An exposed isoleucine sits at the heart of this binding site on a cytoplasmic protein from Bacillota, among aromatic and acidic side chains. The binder, a 72-residue miniprotein, covers it with three β-strands and a loop.

Target sequence: MENIKSAHRHSERNKKALASAECCGCFYCCAIFSPAAIKEWVEEEDTALCPHCSIDSVIPELPLLPLSTEFLEEMRELWFG

Starting binder sequence: MRVIVFFVMRMDGKPILKVIAQKNDGKIERRLFEVDPNATLRDLRRLIRRRLRAEFGEEVDPNGHFPKPHYR

Backbone model:
């Protein structure tokens, strides 16, 4: 089970994981959205930018990564607080 | 080159400036710099302009923005 510290690893080089995920979220603006909404990438790093705030803080929903607004808000506090 | 967004994160207790910028050819770059914990917004923009110009050889518009959290 991912926690708010370990989940950060999924915000980098995540193009393949996002292609397979049904949902993803941004831990800066705390929005939850479809990976299909992602418009821009850091191409050389296969890293998504949030379509709402442009920050590279997108994580996919995964079996071991519960995705909720509460989880994203806790991540925001840890990483940006 | 124009800065899209910049922000400071804490990583292992250190303030890290992350910059996301678009080059003149359209490619997006991400760069990380360790910064002074007391750096002002003005200091950060000056650092960004200096470091990106030096690395990429392009004029830099450092007027990226710090987006607000999405309202719920």
């Amino acid at each position: 089970m991912e926690n708010i510290k370990s989940a950060h690893r999924h915000s980098e080089r995540n193009k393949k994981a996002l292609a397979s995920a049904e949902c993803c979220g941004c831990f800066y603006c705390c929005a939850i959205f479809s990976p299909a909404a992602i418009k821009e990438w850091v191409e050389e790093e296969d890293t998504a930018l949030c379509p709402h705030c442009s920050i590279d803080s997108v994580i996919p929903e995964l079996p071991l990564l519960p995705l909720s607004t509460e989880f994203l808000e806790e991540m925001r506090e840890l990483w940006f607080g | 080159m124009r800065v899209i967004v910049f922000f400071v994160m804490r990583m292992d207790g250190k303030p890290i400036l992350k910059v996301i910028a678009q080059k003149n050819d359209g490619k997006i770059e991400r760069r990380l710099f360790e910064v002074d914990p007391n750096a002002t917004l003005r200091d950060l923009r000056r650092l960004i302009r200096r470091r990106l110009r030096a690395e990429f050889g392009e004029e830099v518009d450092p007027n990226g923005h710090f987006p607000k959290p999405h309202y719920r």

All structures here, and all judgments of whether binding rises, falls or holds, are computed rather than measured. Each step makes one or two replacements in the parent sequence, meaning the best binder so far, and is compared with it.

## Step 1: Gln22→Arg

What Gln22→Arg does to predicted binding is strengthen it. The glutamine, on strand 2, has no lasting partner, whereas the longer, positively charged arginine forms a salt bridge with target Glu40. That pairing probably explains the gain, and Arg22 is carried forward.

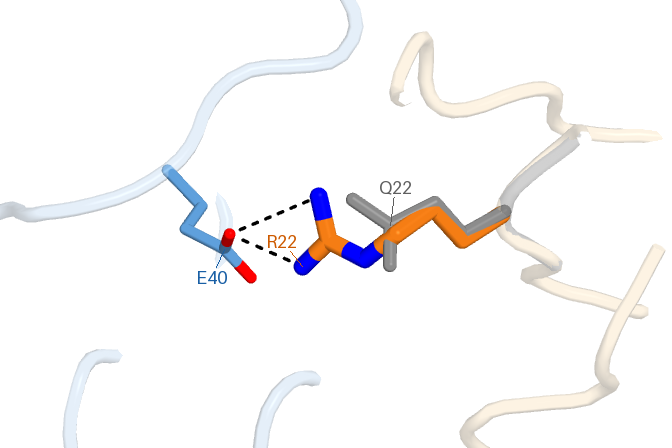
Gln22→Arg beside target Glu40, with the old side chain gray, the new one orange and the target residue blue. The close-ups each come from a single predicted structure, whose polar contacts are dashed; a bond that most other predictions lack is treated as absent in the text.

## Step 2: Val5→Met/His70→Gln

Adding Val5→Met/His70→Gln to the binder should make binding much weaker. On strand 1, Val5 rests against target Ser54 and Ile55, while methionine keeps only Ile55. Loop position 70 also loses a backbone hydrogen bond to target Arg76. Either loss could be responsible, and the parent sequence stands.

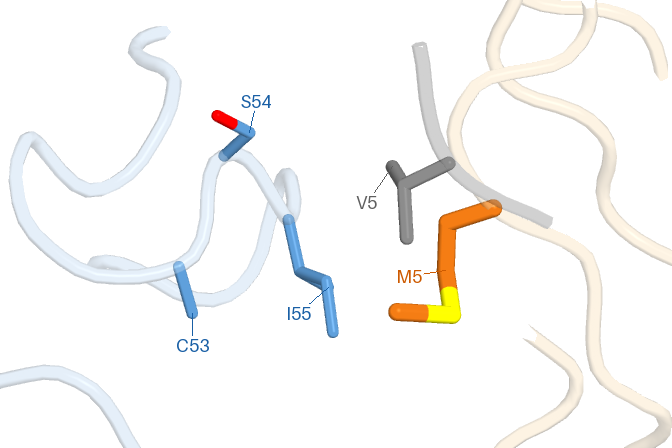
Val5→Met with target Cys53, Ser54 and Ile55.

## Step 3: Glu29→Val/Lys68→Asn

For Glu29→Val/Lys68→Asn, the computed effect on binding is favorable. Valine removes a negative charge near target Glu44, and its strand 3 neighbor Ile28 gains contact with target Val42 and a backbone hydrogen bond to Glu43. In the loop, Asn68 trades a backbone hydrogen bond to target Tyr28 for a glancing contact with Phe80. The contributions cannot be separated here, and both replacements are kept.

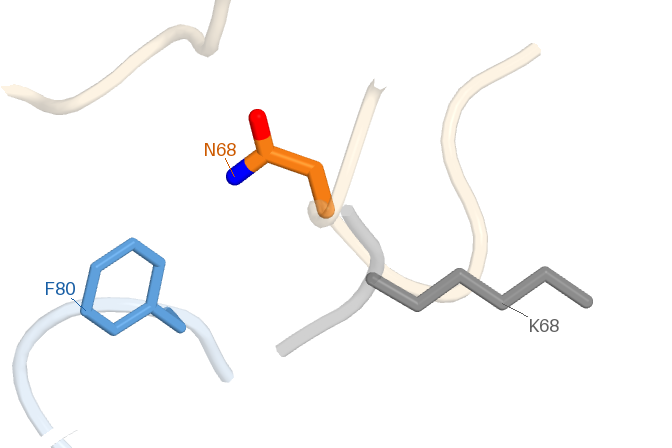
Lys68→Asn near target Phe80, with the old binder laid onto the new pose.

## Step 4: Ile20→Glu/Pro67→Val

After Ile20→Glu/Pro67→Val, the predicted affinity is far lower. Ile20, on strand 2, spans target Leu49, Ile55 and Asp56. Glutamate loses Leu49 and, despite a hydrogen bond to the Asp56 backbone, brings two acids together, which is probably costly. Valine in the loop also loses the proline's contact with target Phe80. Neither is kept.

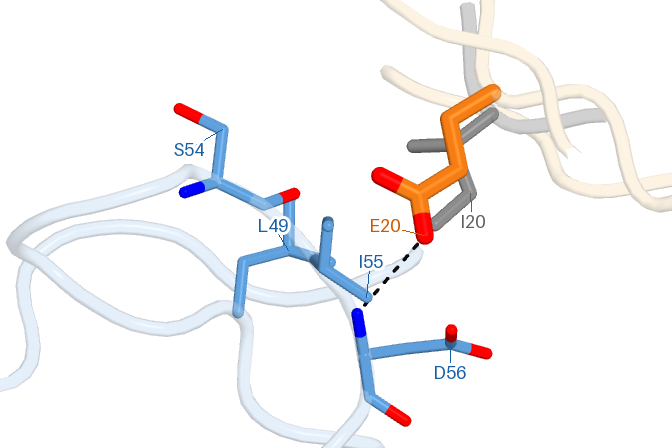
Ile20→Glu among target Leu49, Ser54, Ile55 and Asp56.

## Step 5: Lys23→Asn/Pro67→Tyr

Owing to Lys23→Asn/Pro67→Tyr, the modelled complex weakens greatly. Asparagine on strand 2 gives up a salt bridge to target Glu43. Tyrosine still meets target Tyr28 and Ile55 but misses Phe80, and without proline's ring the loop may hold its shape less well. The pair is discarded.

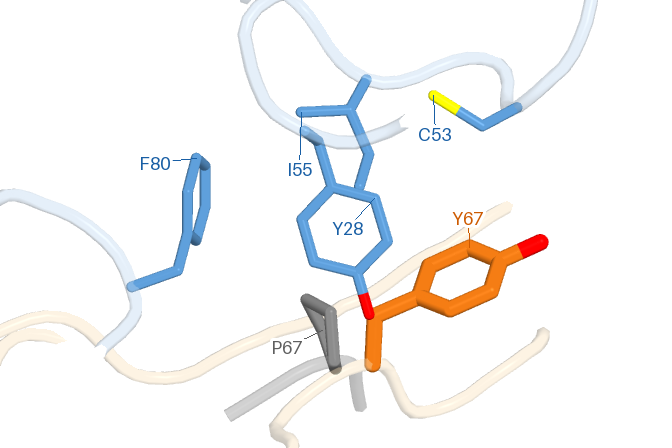
Pro67→Tyr with target Tyr28, Cys53, Ile55 and Phe80.

## Step 6: Phe7→Met/Lys18→Ile

Versus the parent sequence, Phe7→Met/Lys18→Ile is predicted to bind far worse. Methionine on strand 1 preserves the phenylalanine's contacts with target Ile55 and Phe80, but isoleucine on strand 2 cannot replace the lysine's salt bridge to target Asp56. The lost charge is the more visible change, though either replacement may contribute, and both are dropped.

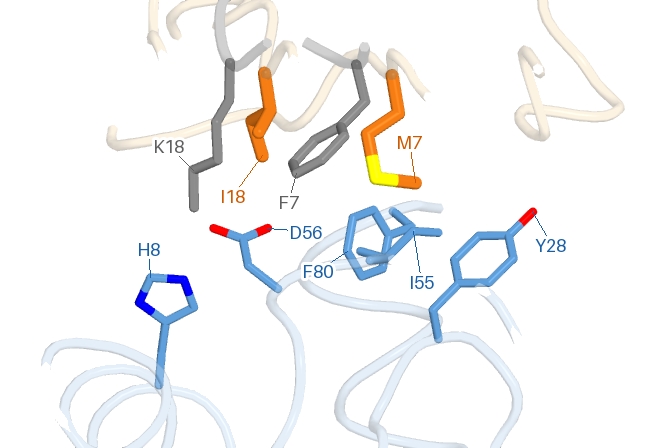
Phe7→Met/Lys18→Ile with target His8, Tyr28, Ile55, Asp56 and Phe80.

## Step 7: Lys27→Tyr/Arg30→His

What Lys27→Tyr/Arg30→His does to computed binding is weaken it. Both positions lie on strand 3, where Lys27 pairs with target Glu43, and Arg30 with target Glu12, Glu45 and Asp56. Tyrosine only grazes Glu43, and histidine lies against target Val42 and Glu45 without salt bridges. Poorer charge matching is the likely cause, and the parent sequence stays.

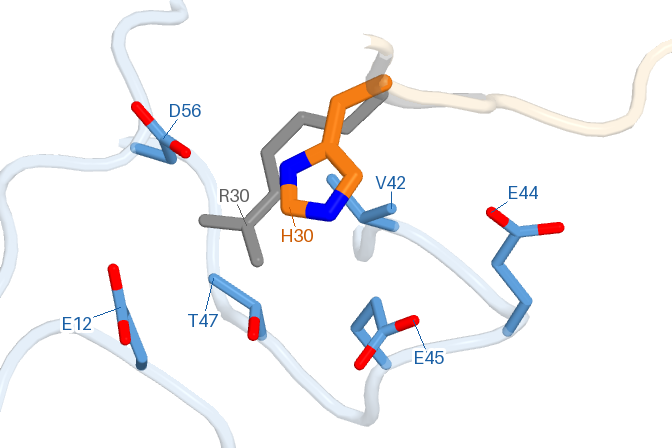
Arg30→His amid target Glu12, Val42, Glu44, Glu45, Thr47 and Asp56.

## Step 8: Lys18→Asn/Arg31→Asn

Adding Lys18→Asn/Arg31→Asn should make binding weaker. Neither asparagine holds on to the target. Arg31, on strand 3, merely brushes target Glu45 in the parent sequence, so the broken bridge from Lys18 to target Asp56 is the likelier cause, consistent with step 6. The variant is set aside.

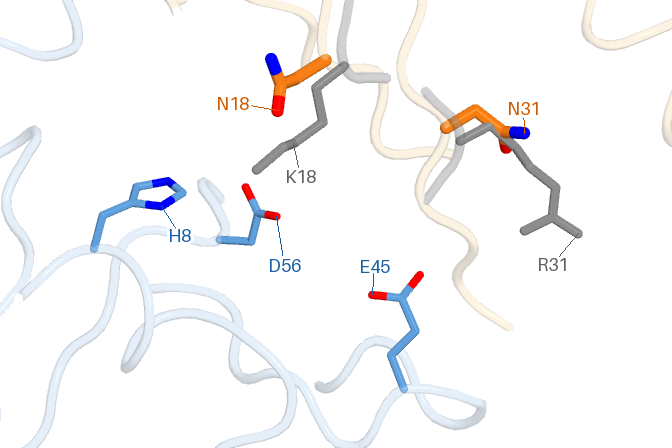
Lys18→Asn/Arg31→Asn with target His8, Glu45 and Asp56.

## Step 9: Lys23→Asn

For Lys23→Asn alone, the predicted effect is roughly neutral. The salt bridge to target Glu43 disappears, as does that residue's backbone hydrogen bond with binder Ile28, so both seem dispensable. This points to Pro67→Tyr as the main liability in step 5. The parent sequence is unchanged.

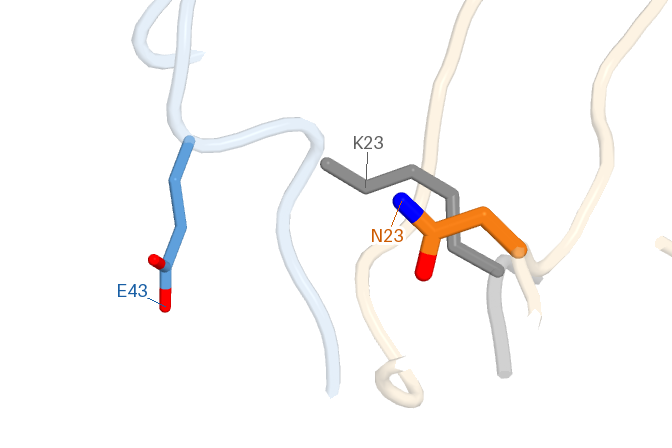
Lys23→Asn beside target Glu43.

## Step 10: Arg30→His

After Arg30→His alone, the expected affinity is lower. Histidine touches target Val42 and Glu45 and hydrogen-bonds to Asp56. Being shorter and mostly uncharged, however, it apparently cannot stand in for an arginine that bridges several acids at once. Arg30 stays.

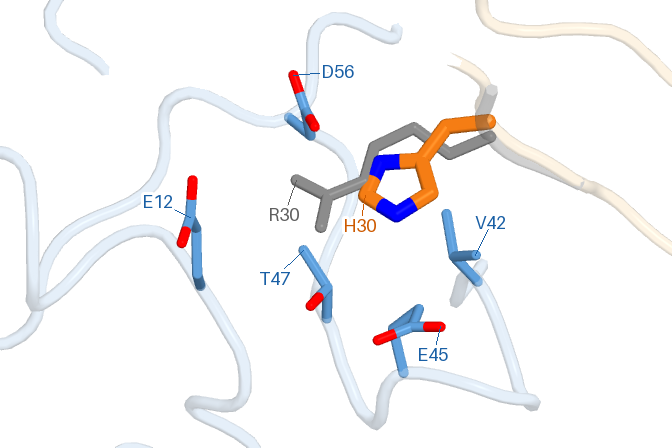
Arg30→His with target Glu12, Val42, Glu45, Thr47 and Asp56.

## Step 11: Val29→Glu/Phe66→Lys

With Val29→Glu/Phe66→Lys, the modelled complex stays about as stable as before. Val29 only skims target Val42 and Glu43, glutamate finds no regular partner, and loop position 66 has none in either form. The tolerated return of glutamate hints that the gain in step 3 owes more to Asn68, though Lys66 clouds the comparison. Neither replacement is adopted.

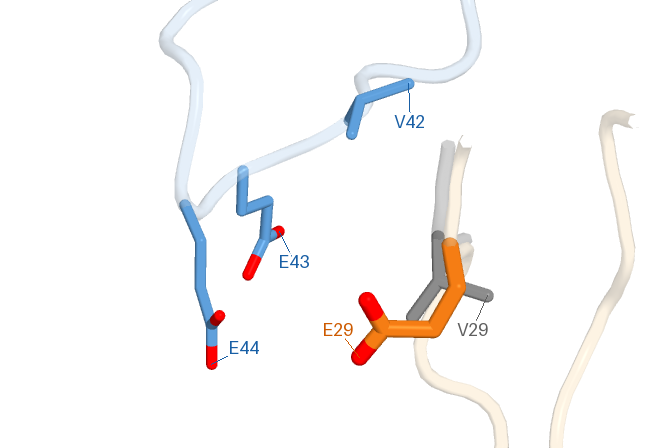
Val29→Glu near target Val42, Glu43 and Glu44.

## Step 12: Lys27→Asn

Versus the parent sequence, Lys27→Asn should bind about equally well. Position 27 loses its salt bridge to target Glu43, while binder Arg31 gains one to target Glu44, perhaps in compensation. Together with step 10, this suggests that the loss in step 7 comes mainly from position 30. The parent sequence is retained.

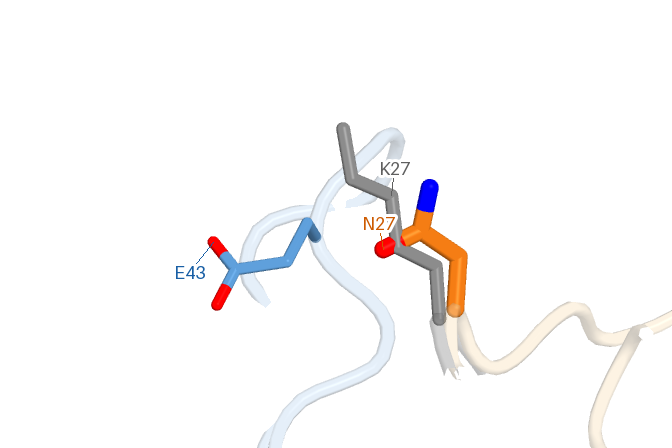
Lys27→Asn beside target Glu43.

## Step 13: Phe7→Ser/Ile28→Thr

What Phe7→Ser/Ile28→Thr does to predicted binding is weaken it sharply. Serine scarcely reaches target Ile55 and Phe80, which phenylalanine covers. Threonine keeps target Val42 but loses Leu49 and the backbone hydrogen bond to Glu43. These smaller, polar side chains probably leave hydrophobic surface poorly buried, and both are rejected.

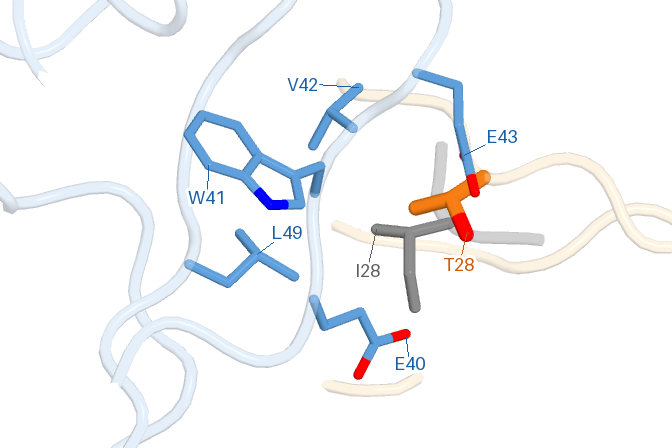
Ile28→Thr with target Glu40, Trp41, Val42, Glu43 and Leu49.

## Step 14: Phe7→Leu/Lys23→Arg

Adding Phe7→Leu/Lys23→Arg should make binding tighter. Leucine retains target Ile55 and Phe80 and adds Tyr28. Along the same strand, Val5 gains target Ser54, Met9 gains target Phe80, and Arg10 forms a backbone hydrogen bond with target Trp79. Arg23 loses the bridge to target Glu43. A better seated strand 1 is a plausible explanation, although neither replacement is tested alone. Both enter the parent sequence.

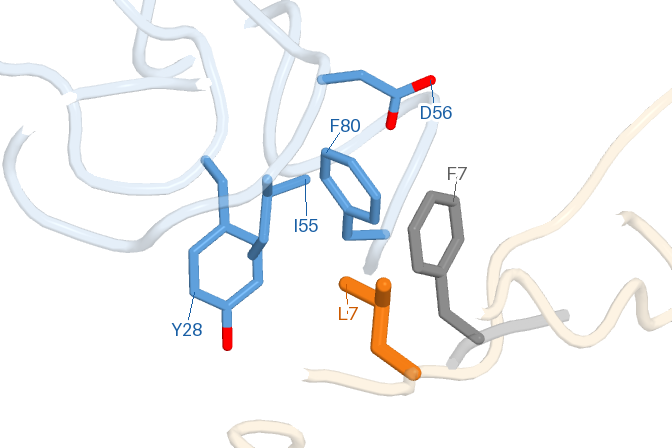
Phe7→Leu among target Tyr28, Ile55, Asp56 and Phe80.

## Step 15: Pro67→Phe

For Pro67→Phe, the computed effect is unfavorable. Phenylalanine contacts target Tyr28 and Ile55, but the backbone hydrogen bond to Tyr28 is gone, and binder Val5 loses its hold on target Ile55. As with tyrosine, a large ring seems a poor substitute for proline's compact, constrained shape. Pro67 remains.

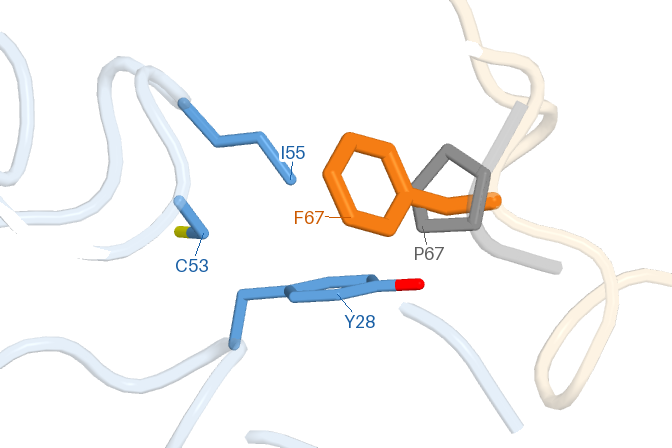
Pro67→Phe with target Tyr28, Cys53 and Ile55.

## Step 16: Val8→Ala

After Val8→Ala, the predicted affinity is lower. Only a faint contact with target Phe80 is lost, too little to explain the result. Valine favors β-structure more than alanine does and may help support strand 1, and it stays in place.

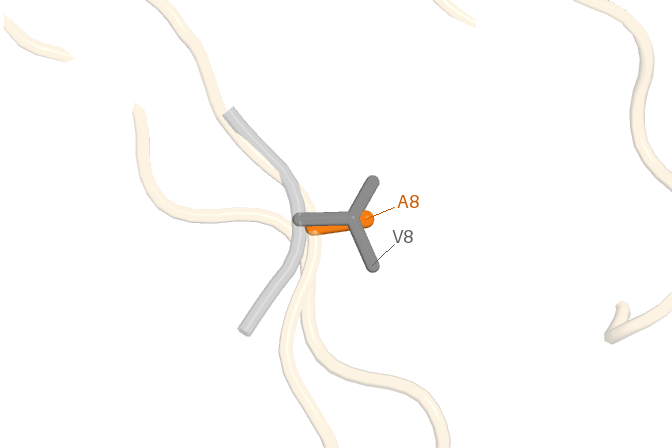
Val8→Ala, with no target residue close enough to be drawn.

## Step 17: Val5→Ala/Arg53→Glu

Owing to Val5→Ala/Arg53→Glu, the complex is expected to weaken severely. Alanine hardly reaches target Cys53 and Ile55, whereas valine fits against Ser54 and Ile55. Binder position 53, in the helix, has no persistent target contact, though reversing its charge could act indirectly. Lost packing is the simpler reading, and the pair is not kept.

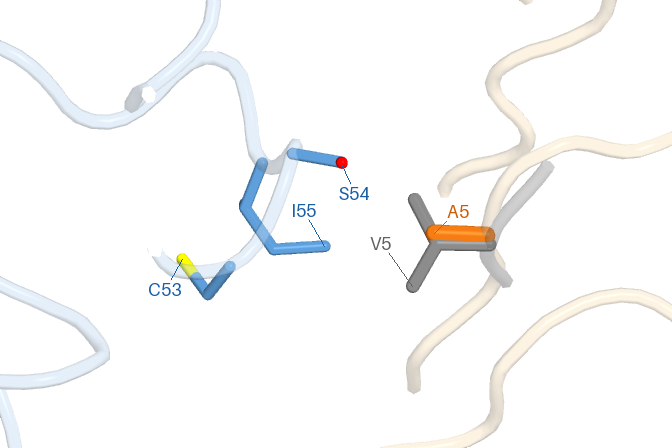
Val5→Ala with target Cys53, Ser54 and Ile55.

## Step 18: Leu7→Phe/Ile28→Phe

Versus the parent sequence, Leu7→Phe/Ile28→Phe is computed to bind worse. Position 7 loses target Tyr28, and the other strand 1 contacts gained in step 14 vanish too. Phe28 adds target Val42 to its contacts with Glu40 and Leu49. The pattern supports leucine at position 7, although the bulk of Phe28 may also matter. Neither is adopted.

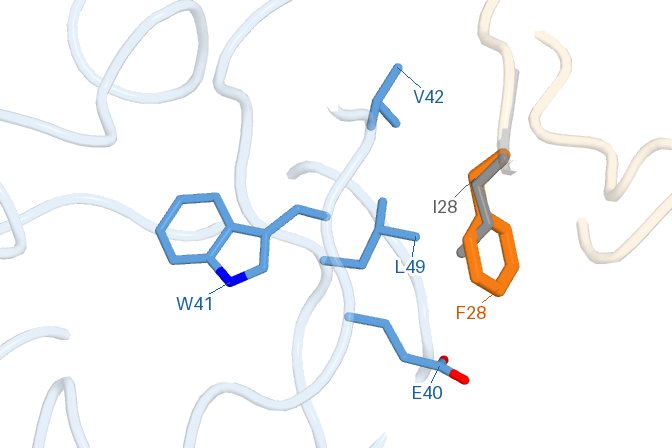
Ile28→Phe with target Glu40, Trp41, Val42 and Leu49.

## What the target asks of a binder

The best design is that of step 14, carrying Phe7→Leu/Gln22→Arg/Lys23→Arg/Glu29→Val/Lys68→Asn. It is predicted to bind far better than the starting sequence, and its interface is modelled with confidence.

Final binder sequence: MRVIVFLVMRMDGKPILKVIARRNDGKIVRRLFEVDPNATLRDLRRLIRRRLRAEFGEEVDPNGHFPNPHYR

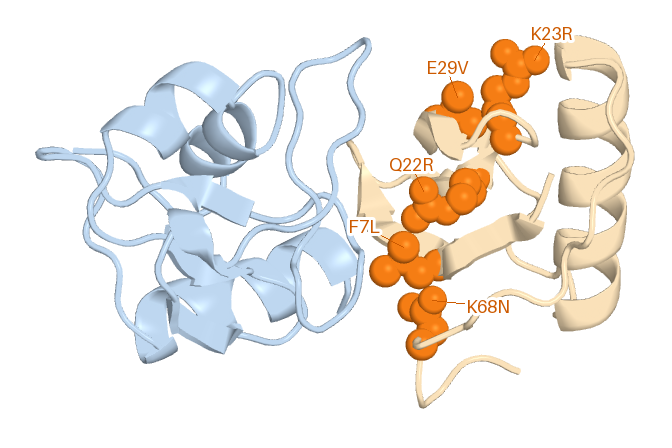
The whole final complex, with the target pale blue, the binder pale orange and the side chains that differ from the start as orange spheres.

The predictions favor medium-sized aliphatic side chains over target Ile55 and Leu49, supplied by binder Val5, Leu7, Ile20 and Ile28. Met9 and Met11 extend this surface to target Trp79, Pro67 sits against target Tyr28, and Val8 appears to help indirectly.

Around this center, they favor long, positive side chains: Lys18 at target Asp56, Arg22 at target Glu40, and Arg30 among target Glu12, Glu45 and Asp56. Salt bridges from binder positions 23 and 27 to target Glu43 appear optional. The predictions argue against small or polar residues in the hydrophobic center, an acid beside target Asp56, removing the charge of binder Lys18 or Arg30, and replacing Pro67.